# Design review: a minibinder for a DUF306 protein

The target is a DUF306 domain-containing protein from the Erythrobacter/Porphyrobacter group.

Target sequence: MSAIAGAALLAACTTTPDMAEPLAGTSWRLLEMQSMDDAQGTTRADNPDRYTITFAEDGTAYMKLDCNRGRSSYETASTGAKQGSLQFGNIASTMAMCPPDSLSEKLGQQLGFVRSYVMRDGRLNMALMADGGILVWEPTEAE

Starting binder: SEEEIEKLYEELKEIFKKLLEKYGDFEKAKEVMQKIKQEVLKDIPALADELVFKVFRYFKERQ

Folding the sequences together gives this model.
């Protein structure tokens, strides 16, 4: 009596990678900063290409902050298709004096408060902690 | 879907409107709405953050 190890070849389970990182390998340009302050309820970027973020596959985010360049780690945990938590580490940035109308300083500060993201309707929305606002981005080409 | 998201947003607006009517205080209504978000929308926390912020902004502009 021999036990035959039945090599039932499992049909290849095409396990859809449910761990796909939707931000990795993407690049975005800033459209607007939304707040609850009526006087500054929405601040639109006059030139979105001055303010970009690229999420590298190695967990580093590269930022164009107008005349400054920033770099940070980023961490995500998916909570659904194209949404999840998002947090940046300390942002290392150059410290040039940008023009007076620049959003560089405000954007750099607000990125430190991001806690979540949703990708929908062709845009990336980043929510700030404590109802601090929403950053709205659209796709762009990596630099 | 975007239709489902819009429907949820409208429902959240109605909830917050009732909280504003009940409490008569924007900050108290926000506090209660935050608890509702955490309890009821815990399966979609990122979308809930976005939508609830937009609800607060909608009613703040009309104060």
């Amino acid at each position: 009596m021999s036990a035959i190890a039945g090599a039932a070849l499992l049909a290849a389970c095409t396990t859809t990678p449910d761990m796909a990182e939707p931000l990795a390998g993407t690049s975005w340009r800033l459209l607007e900063m939304q707040s609850m302050d009526d006087a500054q309820g929405t601040t639109r970027a006059d030139n979105p290409d001055r303010y970009t973020i690229t999420f590298a596959e190695d967990g580093t985010a590269y930022m164009k902050l107008d005349c400054n360049r920033g770099r940070s780690s980023y961490e995500t945990a998916s909570t659904g298709a194209k949404q999840g938590s998002l947090q940046f580490g300390n942002i290392a940035s150059t410290m040039a004096m940008c023009p007076p109308d620049s959003l560089s300083e405000k954007l750099g500060q607000q990125l430190g408060f991001v806690r979540s993201y949703v990708m929908r309707d062709g845009r990336l929305n980043m929510a700030l902690m404590a109802d601090g606002g929403i950053l709205v981005w659209e796709p762009t080409e990596a630099e | 879907s975007e239709e489902e998201i819009e429907k949820l947003y409208e429902e959240l607006k109605e909830i917050f409107k009732k909280l504003l009517e009940k409490y008569g205080d924007f900050e108290k209504a926000k506090e209660v709405m935050q608890k509702i978000k955490q309890e009821v929308l815990k399966d979609i926390p990122a979308l809930a953050d976005e939508l609830v912020f937009k609800v607060f902004r909608y009613f703040k502009e009309r104060q």

All structures and outcomes here are computed predictions, untested by experiment.

## 1. A46F and L47R

On binder helix 3, A46 rests against target G84, and L47 against target V118. Binding-wise, the mutant is predicted to be about unchanged, and the starting binder remains the working design. F46 reaches target T79, G84 and S85, while R47 keeps the V118 contact but puts its positive charge near target R120. Extra packing and repulsion may cancel.

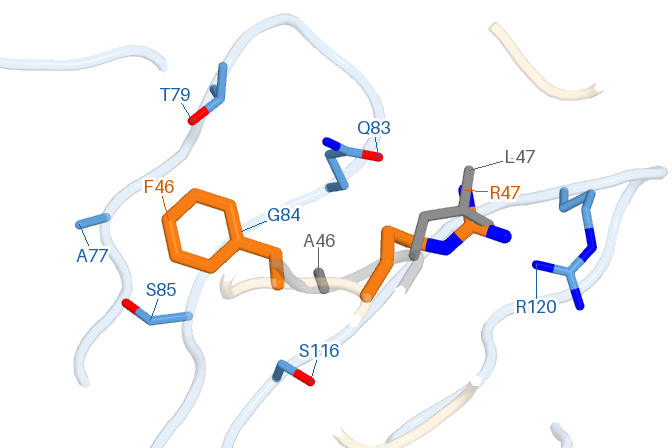
A46F and L47R near target T79, G84, S85 and R120, with old side chains gray, new ones orange and target residues blue. Here and below, any dashes link polar atoms that lie close in one sampled model; only those that persist from model to model count as bonds in the text.

## 2. E2D and A46L

E2, on binder helix 1, forms a salt bridge with target R120, and A46 lies against target G84. With both replaced, the binder's predicted grip is greatly loosened, and the pair is dropped. The mutant cannot be placed reliably on the target. Leucine may crowd the surface, or aspartate may fall short of R120.

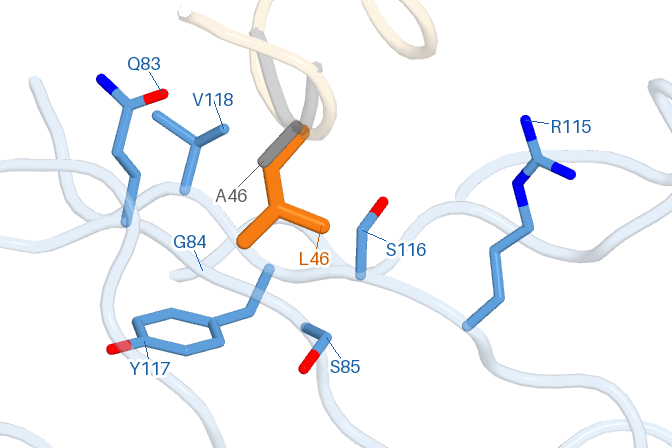
A46L, overlaid on the earlier design's pose, near target Q83, G84 and S116.

## 3. K37F

K37, on binder helix 2, sits near the similarly charged target R115. K37F is predicted to disfavor binding and is discarded. No dependable binding position emerges, so the cause is unclear.

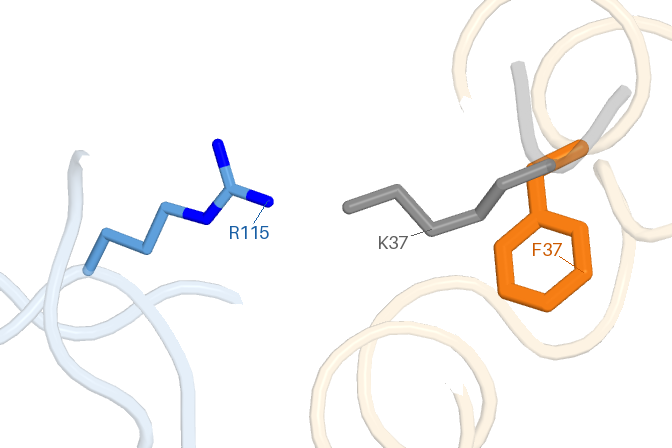
K37F beside target R115.

## 4. E61Q

E61, late in binder helix 3, has no lasting target contact. Versus the working design, the mutant is predicted to be a much stronger binder, and it takes over. Q61 hydrogen-bonds to the backbone of target Q40. An amide can donate a hydrogen bond where a carboxylate cannot, which may secure this end of the helix.

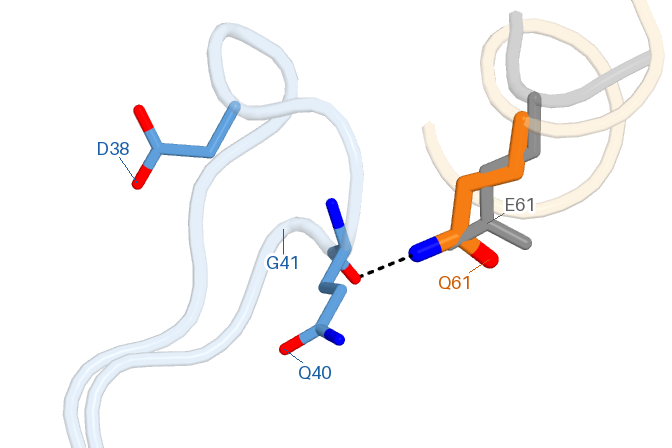
E61Q near target D38, Q40 and G41.

## 5. F56L

F56, on binder helix 3, leans on target M36 and D131. In modelled binding, the mutant is essentially unchanged, so F56 stays. Leucine touches both partners, suggesting that a smaller hydrophobic side chain suffices.

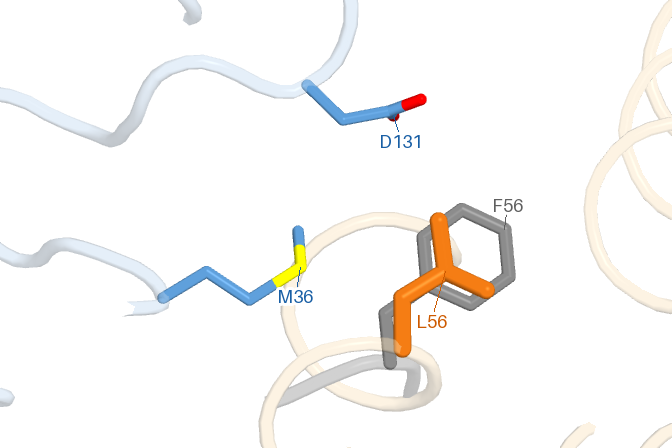
F56L beside target M36 and D131.

## 6. Q34N and P45V

Binder Q34, on helix 2, hydrogen-bonds to target D131, and binder P45 meets target T79 at the start of helix 3. The two substitutions loosen the computed grip, and neither is kept. N34 preserves the hydrogen bond, but V45 leaves T79, and binder L47 loses a backbone hydrogen bond to target Q83. Proline may seat the helix, though neither substitution is tested alone.

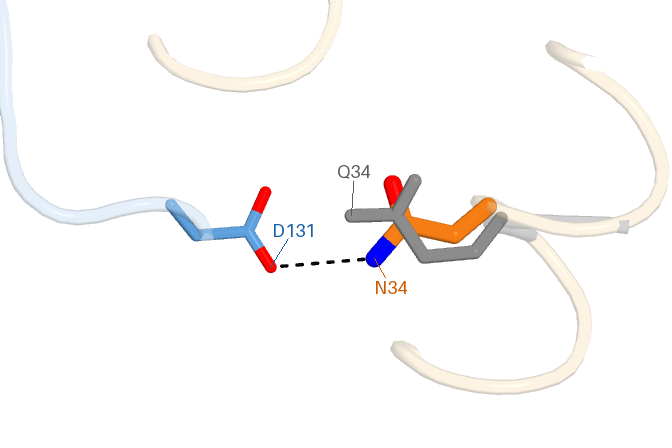
Binder Q34N beside target D131.

## 7. Q38K and E50Y

Q38, on binder helix 2, makes no consistent contact. E50, on helix 3, pairs with target R120, hydrogen-bonds to target N125 and touches target I134. Together the substitutions are predicted to favor binding, and both enter the working design.

K38 also stays off the target, while Y50 spreads over target V118, R120, N125 and I134 and hydrogen-bonds to R120. Binder E6 picks up a salt bridge to that arginine. The ring plausibly suits this partly hydrophobic strand surface, but this mutant cannot separate the two contributions.

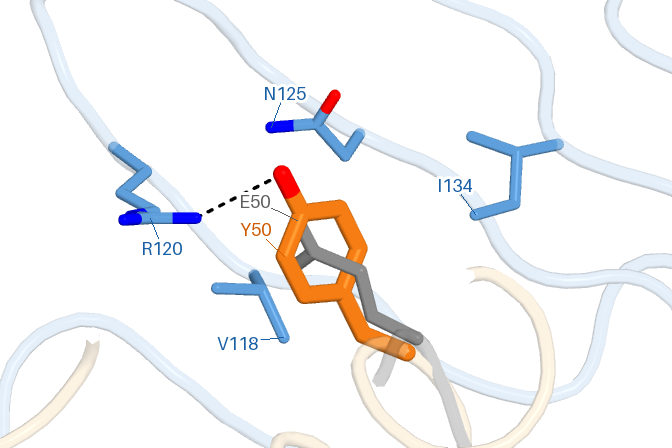
E50Y among target V118, R120, N125 and I134.

## 8. I44V

I44, in the binder loop before helix 3, only grazes target Q83. Against the working design, the mutant is expected to bind about equally well, and I44 stays. Valine makes the same marginal contact, so the missing carbon probably matters little.

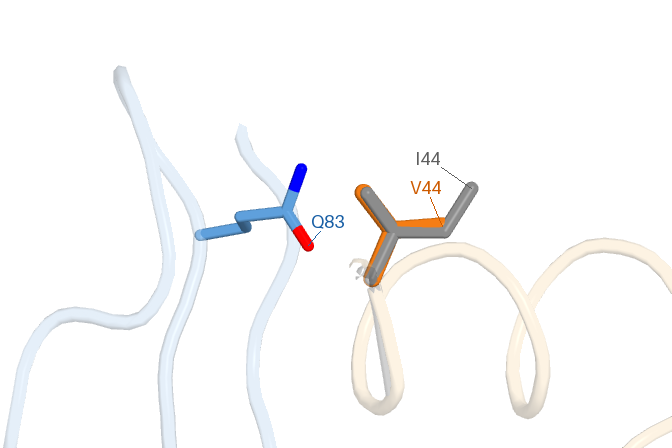
I44V near target Q83.

## 9. V40G

V40, on binder helix 2, has no regular partner on the target. Predicted binding is improved, and V40G is carried forward. Glycine makes no contact either, but binder K37 gains a salt bridge to target D131, and binder D49 a hydrogen bond to target S116, while some other contacts lapse. The helices may settle differently, although nothing at position 40 directly explains the gain.

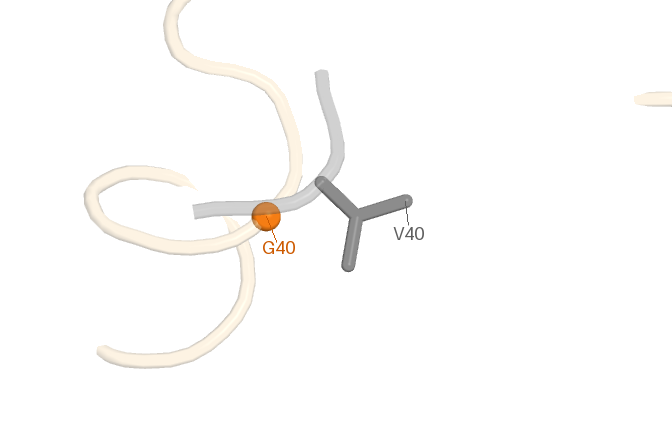
V40G, with no target residue close enough to draw.

## 10. Y50E

Binder Y50 covers target V118, R120, N125 and I134. Returning it to glutamate loosens the predicted grip, so tyrosine stays. E50 restores its salt bridge to R120 and hydrogen bond to N125, but gives up V118, and binder E6 loses its bridge to R120. With binder K38 still present, this isolates position 50 and suggests that broad packing outweighs a charge pair here.

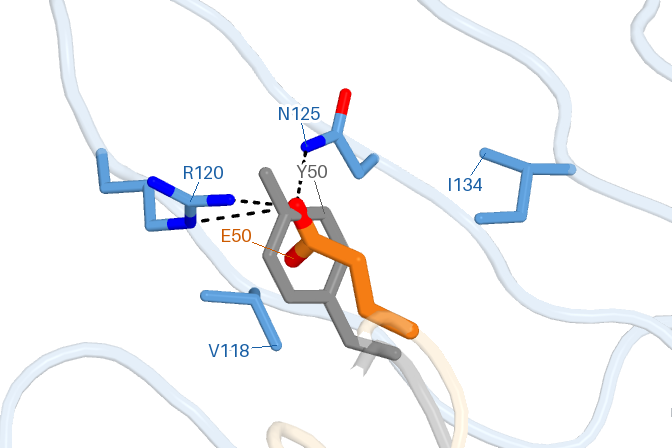
Y50E among target V118, R120, N125 and I134.

## 11. I5Y

I5, on binder helix 1, now just brushes target R120. I5Y has a roughly neutral influence on computed binding and is not adopted. Tyrosine lies against R120, perhaps adding little because binder Y50 already covers it.

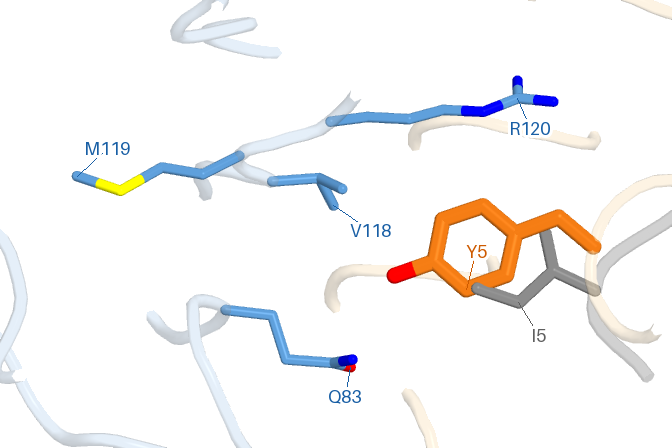
I5Y near target Q83, V118, M119 and R120.

## 12. F26E

F26, on binder helix 2, presses against target M36. Versus the working design, the mutant is predicted to be far weaker and is rejected. E26 finds no stable contact, and binder K60 also leaves M36. A charged group probably disrupts the nonpolar enclosure around the methionine.

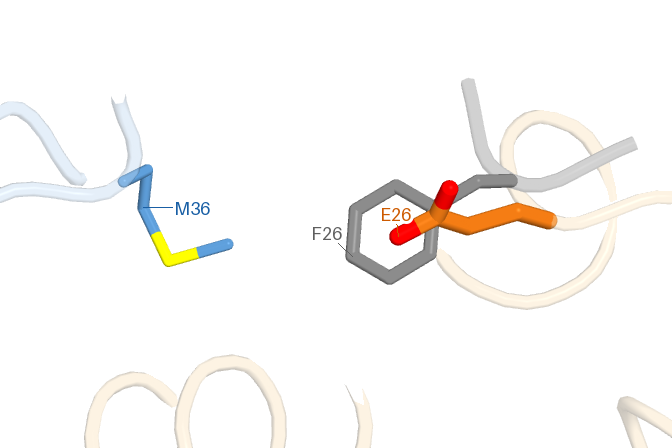
F26E beside target M36.

## 13. E6Q

E6, on binder helix 1, forms a salt bridge with target R120. Binding-wise, the mutant is modelled as about unchanged, and E6 is retained. Q6 hardly reaches R120, while binder D49 gains a bridge to target R115. The lost pair seems dispensable or compensated.

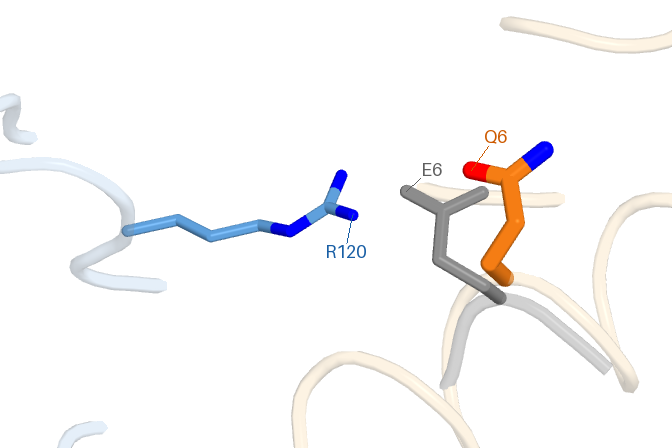
E6Q beside target R120.

## 14. E6S

The same binder glutamate, paired with target R120, becomes serine. The predicted grip stays much as it was, and the working design stands. S6 only skims R120, and the bridge from binder D49 to target R115 appears again. Neither charge nor length looks essential at position 6.

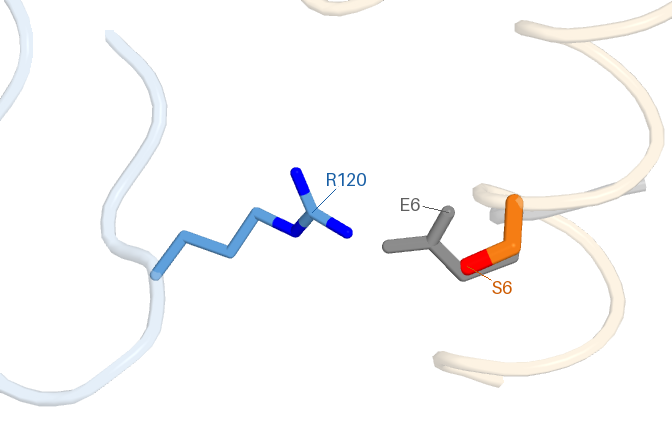
E6S beside target R120.

## 15. Q34S

Binder Q34 hydrogen-bonds to D131 in a target loop. Q34S is predicted to disfavor binding and is set aside. Serine makes only faint contact and loses the bond that both glutamine and asparagine form, probably because it is too short.

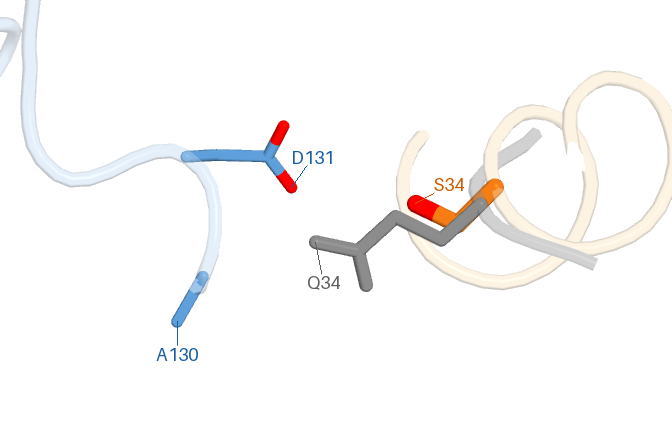
Binder Q34S near target A130 and D131.

## 16. K30L

K30, on binder helix 2, lies along target M36. Compared with the working design, the mutant is expected to be an equally good binder, and K30 stays. Leucine scarcely meets M36, which suggests that this contact is peripheral.

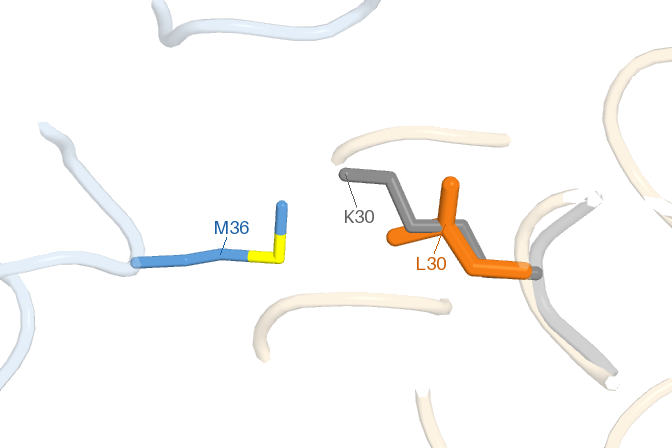
K30L beside target M36.

## 17. R57L

R57, on binder helix 3, rests on target Q34 and hydrogen-bonds to target T42. Predicted binding is severely impaired, so arginine is kept. Leucine still touches target Q34 but cannot bond to T42. Binder E2 and Y50 also lose their polar links to target R120, suggesting that R57 helps position the wider interface.

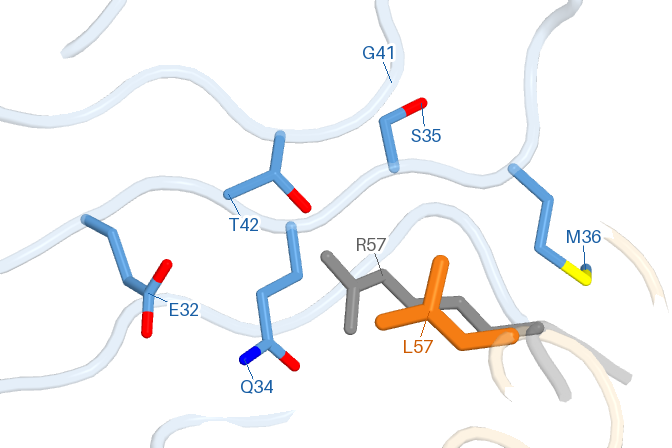
R57L near target E32, Q34, M36 and T42.

## 18. Y50S

Binder Y50 spans target V118, R120, N125 and I134. Shortening it to serine greatly loosens the modelled grip, and the substitution is dropped. Only a glancing contact with I134 remains, and binder E6 loses its bridge to R120. Serine likely leaves bare a surface that glutamate covers partly and tyrosine more fully.

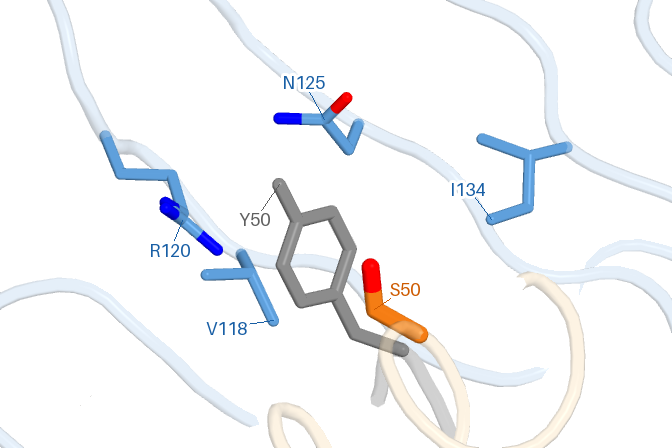
Y50S among target V118, R120, N125 and I134.

## The resulting design and what the target wants

The best design carries Q38K, V40G, E50Y and E61Q. It is predicted to bind far better than the start, with a confidently modelled interface.

Final binder: SEEEIEKLYEELKEIFKKLLEKYGDFEKAKEVMQKIKKEGLKDIPALADYLVFKVFRYFKQRQ

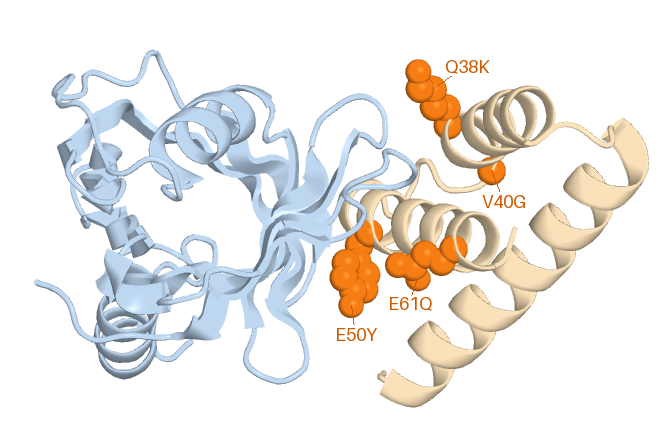
The final complex, with the target pale blue, the binder pale orange and side chains that differ from the start as orange spheres.

The predictions favor an interface carried by binder helix 3: tyrosine at 50 over target V118, R120, N125 and I134, arginine at 57 reaching target T42, and glutamine over glutamate at 61. The bond from Q61 to target Q40 is not among the final design's steady contacts, so the reason for that preference is tentative.

Around target M36, the predictions favor nonpolar contact from binder F26 and from phenylalanine or leucine at 56. Binder F53 also sits there, but is untested. Target D131 is best met by glutamine at binder 34 and lysine at 37, among the residues tried. Glycine is favored over valine at binder 40, apparently indirectly.

Binder positions 5, 6, 30 and 44 tolerate the substitutions tried. The predictions argue against glutamate at 26, serine at 34, phenylalanine at 37, serine or glutamate at 50, and leucine at 57. E2D with A46L and Q34N with P45V are also best avoided, though the evidence applies only to the pairs.